The target was a reverse transcriptase-like protein from Brevibacillus.

Target sequence: MVQDKMYTGCFDITRNNKSLYAVAWLISPEGERVWEFQKRVEGLDRNEASYYALQMLLEEILVRSITAVKFLGTNSLVMKQASGQWQVKKTRLFKYCVKVRSLLANLRHFQFERLDREQQEEDQEVSFSPVPQVGGGQETEQFVMVSFW

Starting binder sequence: SLLERIQRFLHRLFEALVKAAFRFAGRNPELFRRLLKAINAFLDIAMEFVERFFGGDDDDDDDEEEEPRRQ

Modelled complex:
């Protein structure tokens, strides 16, 4: 069926020497980091930079023809807007959200979970899910136990 | 509102363009990257026009979460 291997895509921002960086990486279903991205961003605020990181991650995912992805991120606003749970009110964020949502529409399956940036103990559960777990079943809960790496 | 209709139109247009580019490029990643670059540039230009015409001021940077209720 389509319970194929699921990649994990992580996106975040960091600061280094007063510069803001967009950061993303892609983890194979076997747990190997197969791609990473880091770029200094100028003129972007925190939310814009997080969106940019997610956009770059999504573009690479589609270039690799990957169709099933669990996204881990630290920016809840971006994740809620990208998944359609929240409206985007600010025009400057709208273009990023449109790009991200348009790229997501080409995936067969995706979900968003919060990434804890500190190394945590094992298991971290995510209790919030998008309302529309349409499709067959509730696969989203199964990922909470594996994801934080 | 007019702005909301334009935003929905741009979203559906951009989504259709990305989907078409993804299907058209097939197994050619470089072609897909080029098509994406063009589509992104188009949206950037369209959004500059929207911002100029509708004048969305950038507020100071406190992002208000339009936090409904978390019941």
């Amino acid at each position: 069926m389509v319970q194929d291997k699921m990649y994990t895509g992580c996106f975040d921002i960091t600061r280094n020497n007063k510069s803001l960086y967009a950061v993303a990486w892609l983890i194979s279903p076997e747990g190997e980091r197969v791609w990473e991205f880091q770029k200094r961003v100028e003129g972007l605020d925190r939310n814009e930079a997080s969106y940019y990181a997610l956009q770059m991650l999504l573009e690479e995912i589609l270039v690799r023809s990957i169709t099933a992805v669990k996204f881990l991120g630290t920016n809840s606003l971006v994740m809620k807007q990208a998944s359609g749970q929240w409206q985007v009110k600010k025009t400057r964020l709208f273009k990023y959200c449109v790009k991200v949502r348009s790229l997501l529409a080409n995936l067969r399956h995706f979900q968003f979970e919060r990434l804890d940036r500190e190394q945590q103990e094992e298991d971290q559960e995510v209790s919030f899910s998008p309302v529309p777990q349409v499709g067959g079943g509730q696969e989203t809960e199964q990922f909470v136990m594996v994801s934080f790496w | 509102s007019l702005l909301e209709r334009i935003q929905r139109f741009l979203h559906r247009l951009f989504e259709a363009l990305v989907k078409a580019a993804f299907r058209f490029a097939g197994r050619n990643p470089e072609l897909f990257r080029r098509l994406l670059k063009a589509i992104n540039a188009f949206l950037d230009i369209a959004m500059e026009f929207v911002e100029r015409f509708f004048g969305g001021d950038d507020d100071d940077d406190d992002d208000e979460e339009e936090e409904p209720r978390r019941q």

All structures and changes in binding described here were predicted by computation, and none was measured.

## Design 1: Gln7→Met

With Gln7→Met in the binder's first helix, the binding outlook was likely negative relative to the starting design, the first incumbent. Glutamine had rested against the target's Phe94, and methionine did the same. A greasy side chain might seem the more natural neighbour for an aromatic ring, but it found no new partner, and the contacts did not explain the decline.

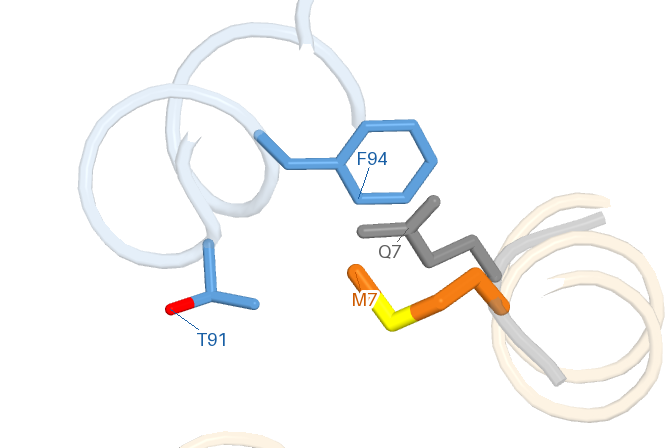
Gln7→Met is shown near the target's Thr91 and Phe94, with the old side chain in gray, the new one in orange and target residues in blue. Here and below, any dashes link polar atoms that lie close in one sampled model; the text counts only contacts that most of the models share.

## Design 2: Phe22→Trp

With Phe22→Trp, further along the first helix, the binder was predicted to hold the target far less avidly. Phenylalanine had lain against the target's Leu62 and Asn106. Tryptophan kept Leu62 but exchanged Asn106 for Ser65, while the binder's Asp58 gained a hydrogen bond to the target's Thr91. The larger double ring may have been unable to sit where phenylalanine had.

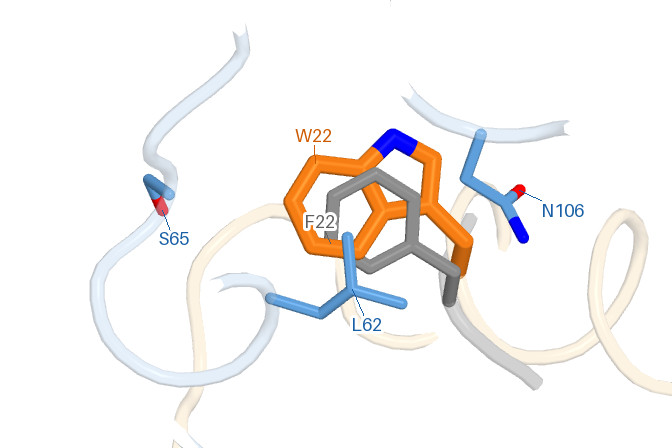
Phe22→Trp is shown with the target's Leu62, Ser65 and Asn106.

## Design 3: Phe32→Met

Modelling Phe32→Met, in the second helix, suggested better binding to the target. Methionine covered the same hydrophobic pair as phenylalanine, the target's Leu62 and Val63, so the visible differences lay around it. The binder's Phe22 reached the target's Ser65, Pro29 met the target's Val63, and Asn40 formed a hydrogen bond to the target's Gln55. The binder's Val18 and Leu43 lost touch with the target's Ser102 and Val98, respectively.

A flexible side chain may have kept the patch covered while letting its neighbours settle more comfortably. This design became the incumbent, and Met32 was carried forward.

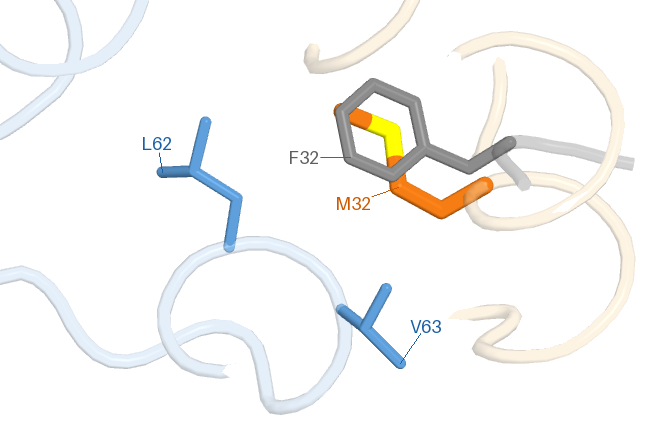
Phe32→Met is shown with the target's Leu62 and Val63.

## Design 4: His11→Glu

As for His11→Glu, in the first helix, the binder ended up with weaker predicted binding than the incumbent. Like histidine, glutamate touched the target's Val98 and Arg101, and it added a salt bridge to Arg101 and a hydrogen bond involving backbone with Ser102. The binder shifted, however. Its Val18 reached the target's Asn106, but its Phe22 left the target's Leu62 and Asn106, and its Pro29 left the target's Val63. The new charge pair was perhaps outweighed by these losses further along the interface.

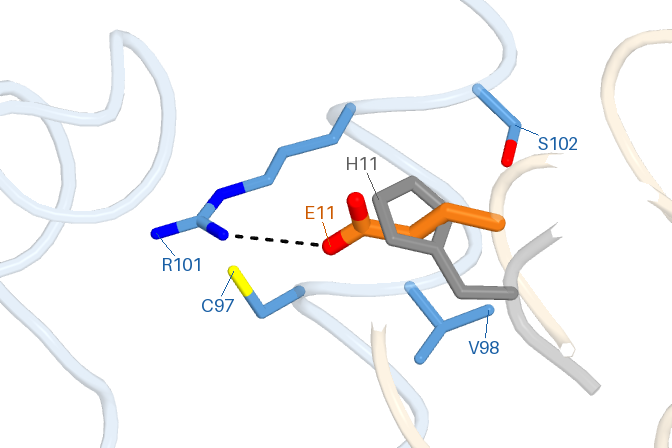
His11→Glu is shown with the target's Cys97, Val98, Arg101 and Ser102.

## Design 5: His11→Leu and Met47→Val

The effect of His11→Leu with Met47→Val was to reduce predicted binding. Leucine preserved histidine's contacts with the target's Val98 and Arg101. In the second helix, methionine had spanned the target's Phe94 and Lys95, whereas the shorter valine reached only Lys95. As the binder moved, its Leu43 regained the target's Val98, but Phe14 lost the target's Lys99 and Ser102, and Phe22 lost the target's Asn106. Either change could have been responsible.

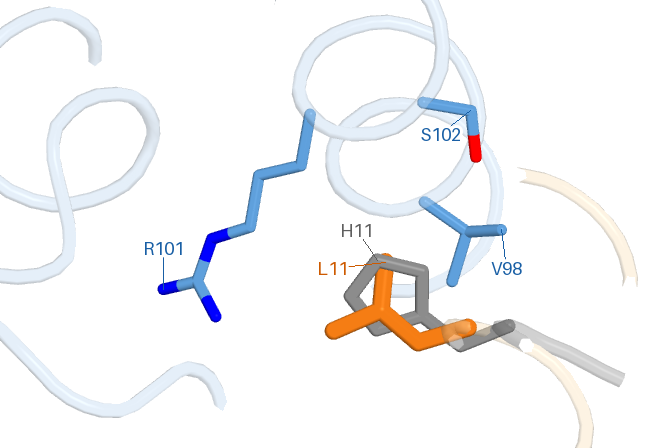
His11→Leu is shown with the target's Val98, Arg101 and Ser102.

## Design 6: Phe22→His

For Phe22→His, the predicted binding outlook was strongly negative. In the incumbent, phenylalanine nestled among the target's Leu62, Ser65, Thr67 and Asn106. Histidine only grazed Leu62 and Asn106, and the binder's Pro29 parted from the target's Val63. Aromatic character alone was apparently insufficient, since the smaller, more polar ring left this site poorly filled.

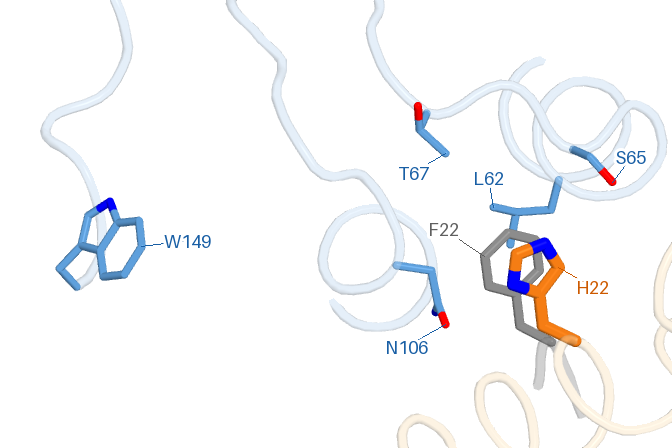
Phe22→His is shown with the target's Leu62, Ser65, Thr67, Asn106 and Trp149.

## Design 7: Arg33→Leu

With Arg33→Leu, in the second helix, the binder was expected to bind much less avidly. Arginine had formed a salt bridge with the target's Glu60 while leaning on the target's Val63. Leucine could not pair with the acid and scarcely reached the valine. The binder's Val18 recovered its contact with the target's Ser102, but this seemed small compensation for losing a side chain that offered both length and positive charge.

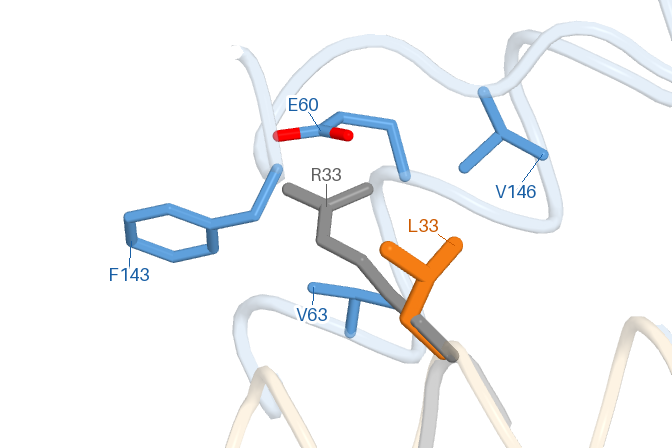
Arg33→Leu is shown with the target's Glu60, Val63, Phe143 and Val146.

## Design 8: Leu36→His and Asp44→Glu

Modelling Leu36→His with Asp44→Glu, both in the second helix, suggested much poorer binding. Leucine had lain against the target's Glu59, and aspartate had formed a salt bridge with the target's Lys99. The altered binder could not be placed reliably on the target, so its new contacts were unknown. A polar ring may have suited the leucine's place badly, or the longer acid may have upset the charge pair, but the two effects could not be separated.

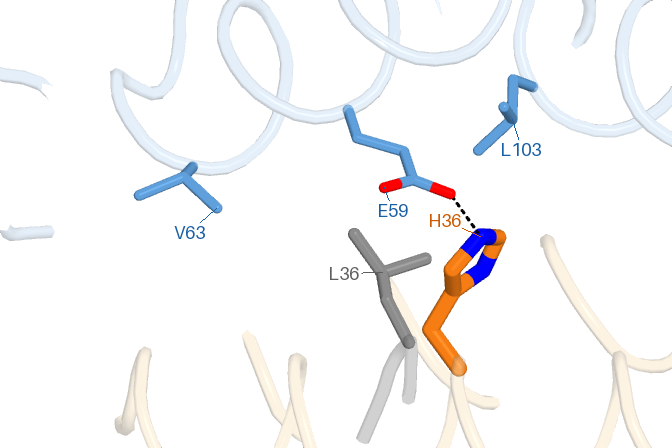
Leu36→His is shown with the target's Glu59, Val63 and Leu103.

## Design 9: His11→Phe and Arg70→Tyr

As for His11→Phe with Arg70→Tyr, the binder came out binding worse in the model. Phenylalanine kept the target's Arg101, gave up Val98, and met Ser102 and Trp149, with a hydrogen bond involving backbone to Ser102. In the binder's tail, arginine had only brushed the target's Asp45, and tyrosine found no lasting partner.

The binder shifted, and its Asp62 gained a salt bridge with the target's Lys90, while Phe22 lost the target's Asn106 and Pro29 lost the target's Val63. Every replacement of His11 had now coincided with a displaced binder and a loosened Phe22, although only glutamate was tested alone.

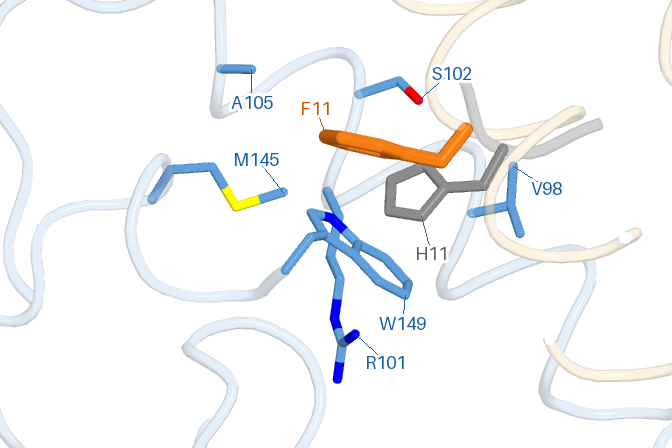
His11→Phe is shown with the target's Val98, Arg101, Ser102, Ala105, Met145 and Trp149.

## Design 10: Gln7→Phe and Leu43→Gly

What Gln7→Phe with Leu43→Gly did to predicted binding was to weaken it. Where glutamine had touched only the target's Phe94, phenylalanine also spread over Cys97, Val98 and Arg101. Glycine, in the second helix, gave up leucine's contact with the target's Lys99. The binder moved, separating its Phe14 from the target's Ser102 and its Phe22 from the target's Asn106. Glycine tends to destabilize helices and may have offset the broader contact at position 7, though the new ring could also have displaced the binder.

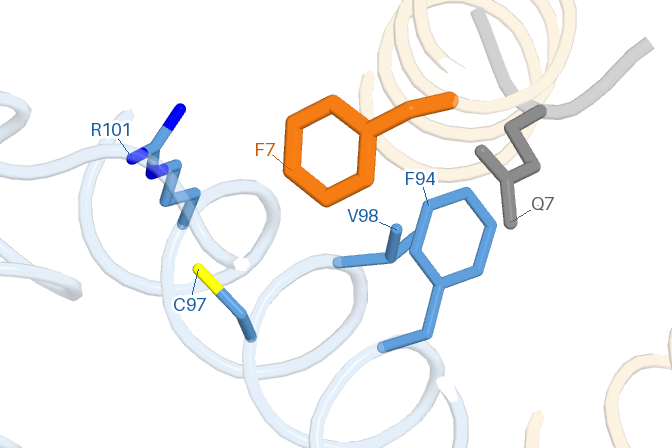
Gln7→Phe is shown with the target's Phe94, Cys97, Val98 and Arg101.

## Design 11: Phe22→Gln

The binding outlook for Phe22→Gln was likely negative. Glutamine made only glancing contact with the target's Leu62 and Asn106 and did not reach Ser65 or Thr67. In the shifted complex, the hydrogen bond involving backbone with the target's Ser102 passed from the binder's Glu15 to His11, and Pro29 left the target's Val63. As with histidine, a polar side chain seemed a poor substitute for the broad nonpolar face of phenylalanine, though the predicted loss was smaller here.

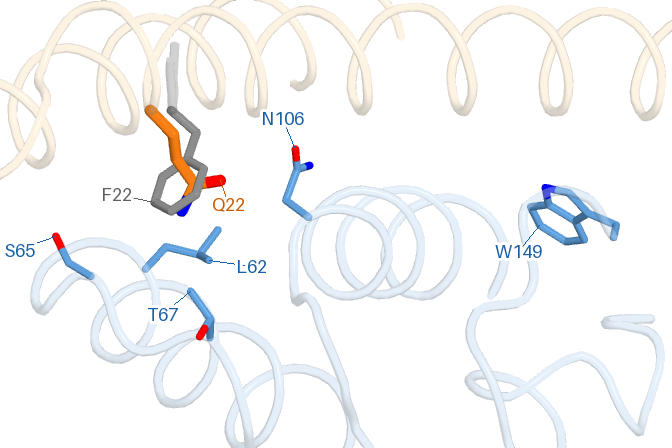
Phe22→Gln is shown with the target's Leu62, Ser65, Thr67, Asn106 and Trp149.

## Design 12: Glu15→Gln and Leu43→Ala

With Glu15→Gln and Leu43→Ala, the binder was predicted to bind about as avidly as before, and the incumbent stayed. In the first helix, glutamine preserved glutamate's contacts with the target's Ser102 and Ala105, including the hydrogen bond involving backbone, which needed no charge. Alanine hardly reached the target's Lys99, which leucine had lain against. The binder shifted so that Met47 gained the target's Val98 and Phe14 lost the target's Lys99 and Ser102.

Unless the two changes cancelled, neither the charge at position 15 nor the bulk at position 43 mattered much. Alanine also favors a helix, unlike the glycine tried earlier.

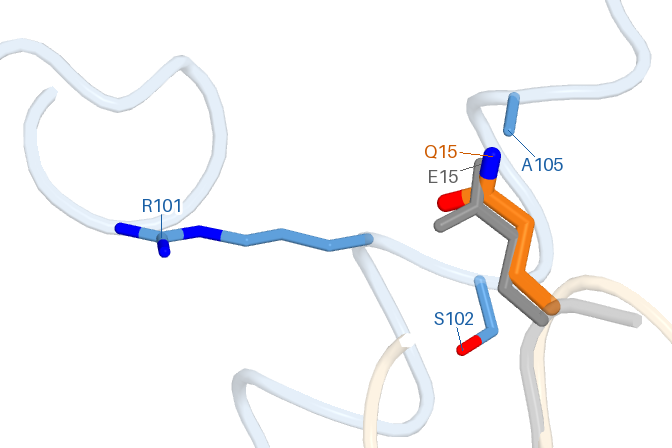
Glu15→Gln is shown with the target's Arg101, Ser102 and Ala105.

## Design 13: Phe22→Met

Modelling Phe22→Met suggested poorer binding. Methionine held on to the target's Leu62 and Asn106 but fell short of Ser65 and Thr67. Nearby, the binder's Met32 lost the target's Leu62, and Pro29 lost the target's Val63. The exchange that had helped at position 32 thus did not transfer. With larger, smaller, polar and flexible replacements all faring worse, this site appeared to prefer the particular shape of phenylalanine.

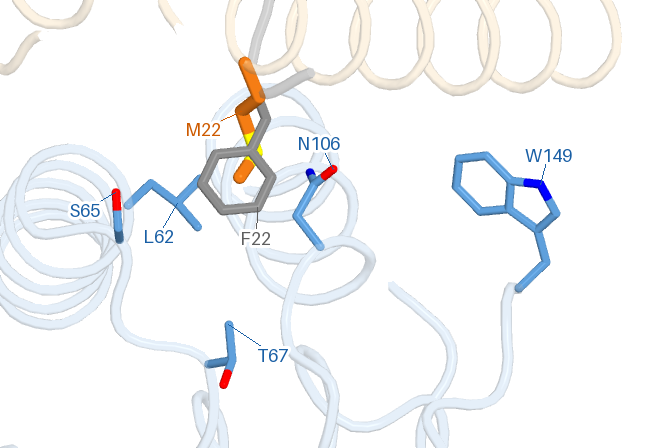
Phe22→Met is shown with the target's Leu62, Ser65, Thr67, Asn106 and Trp149.

## Design 14: Phe14→His and Arg70→Pro

As for Phe14→His with Arg70→Pro, the binder was left with weaker predicted binding. Histidine, in the first helix, kept phenylalanine's contacts with the target's Val98, Lys99 and Ser102 and added a hydrogen bond to Ser102. Proline in the tail lost arginine's faint contact with the target's Asp45.

The binder shifted, bringing its Asn40 against the target's Lys99 and its Leu43 against the target's Val98. At the same time, the binder's Phe22, Pro29 and Asn40 let go of the target's Ser65, Val63 and Gln55, respectively. These were the contacts gained with Met32, and their loss may have mattered, but neither change could be singled out.

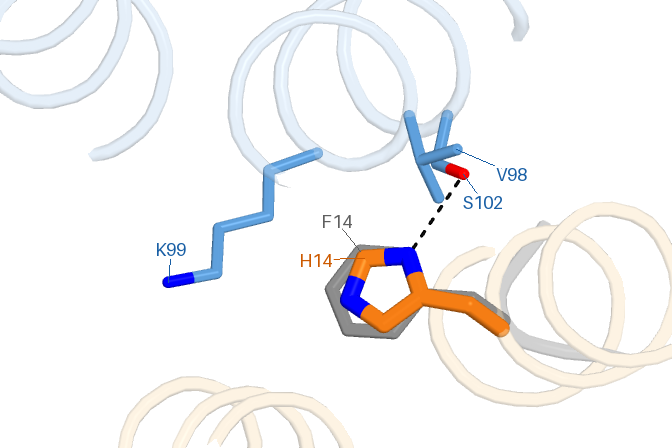
Phe14→His is shown with the target's Val98, Lys99 and Ser102.

## Design 15: Phe14→Ser and Gly26→Lys

What Phe14→Ser with Gly26→Lys did to predicted binding was to improve it. Serine gave up the ring's contacts with the target's Val98 and Lys99 and formed a hydrogen bond to Ser102. Position 26, in the loop between the first two helices, had no lasting contact as either glycine or lysine. The binder repositioned, with Val18 gaining the target's Ser102 and Met47 the target's Val98, while Glu15 lost the target's Ala105 and Pro29 the target's Val63.

Histidine at position 14 had also bonded to Ser102, so that bond alone was an unlikely explanation. A small side chain may have let the helices seat better, or lysine may have acted through the loop's shape or the binder's charge. This design became the incumbent, and both changes were carried forward with Met32.

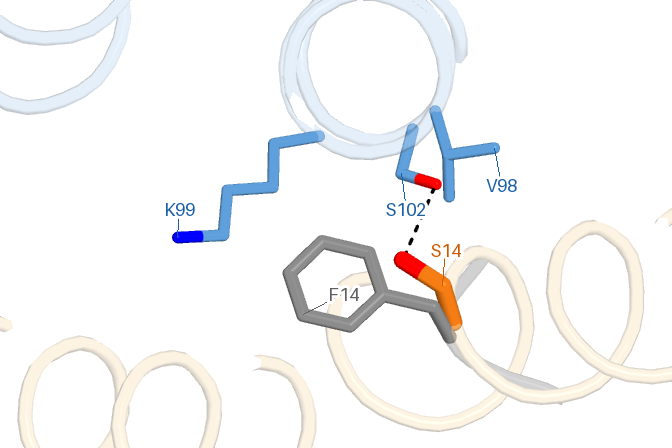
Phe14→Ser is shown with the target's Val98, Lys99 and Ser102.

## Design 16: Glu67→Lys

For Glu67→Lys, in the binder's acidic tail, the binding outlook was likely neutral. Neither side chain kept a steady hold on the target. Although the binder's placement shifted, reversing a charge with no partner appeared to matter little, and the incumbent was retained.

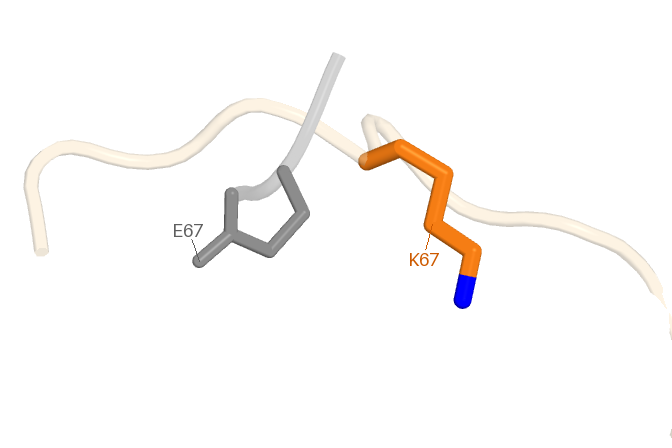
Glu67→Lys is shown with no target residue close enough to be drawn.

## Design 17: Gln7→Arg

With Gln7→Arg, the binder was expected to bind about as avidly as the incumbent. Arginine kept glutamine's contact with the target's Phe94 and added a hydrogen bond to Thr91. The binder shifted, and its Glu65 met the target's Leu77. The new hydrogen bond may have gained little over bonding to water, and the change was not kept.

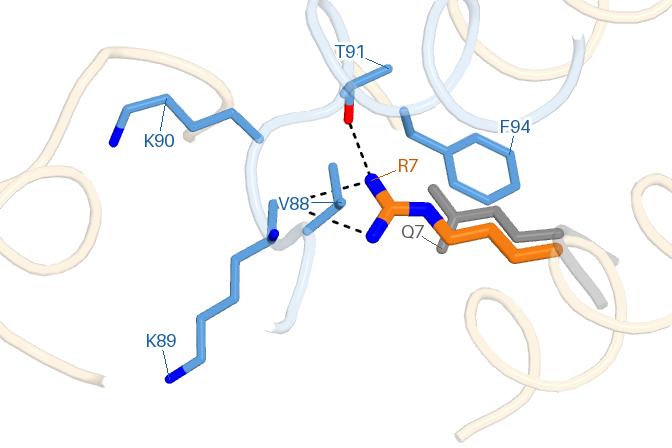
Gln7→Arg is shown with the target's Val88, Lys89, Lys90, Thr91 and Phe94.

## The final design

The best overall was design 15, which carried Phe14→Ser, Gly26→Lys and Phe32→Met. It was predicted to bind better than the starting design, and its interface was modelled with confidence.

Final binder sequence: SLLERIQRFLHRLSEALVKAAFRFAKRNPELMRRLLKAINAFLDIAMEFVERFFGGDDDDDDDEEEEPRRQ

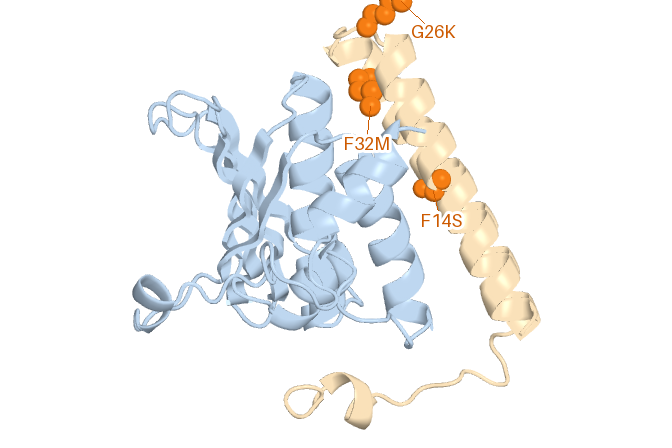
The whole final complex is shown with the target in pale blue, the binder in pale orange and the side chains that differ from the start as orange spheres.

## What the target wants from a binder

The predictions favored two helices lying across the target's helical face. The clearest preferences were for phenylalanine at binder position 22, against the target's Leu62, Ser65 and Asn106, and for a long, positive side chain at 33, where arginine paired with the target's Glu60. At 32, flexible methionine was preferred to phenylalanine over the target's Leu62 and Val63.

In the rest of the second helix, Leu36 lay against the target's Glu59, Asn40 hydrogen-bonded to the target's Gln55, Glu59 and Lys99, Asp44 paired with that same lysine, and Met47 covered the target's Phe94, Lys95 and Val98. These seemed worth keeping, although none was tested alone. In the first helix, the predictions favored histidine at 11 beside the target's Val98 and Arg101, and a polar glutamine or arginine at 7 beside the target's Phe94. Small, polar serine at 14, facing the target's Ser102, was favored in combination with Lys26. Glutamine at 15 and alanine at 43 were tolerated together, as was a charge reversal at 67.

The predictions argued most strongly against replacing Phe22, removing the long, charged side chain of Arg33, or combining His36 with Glu44. They also cautioned against valuing a new contact by itself, since added salt bridges and hydrogen bonds repeatedly came with weaker predicted binding when the binder lost part of its hold around Phe22.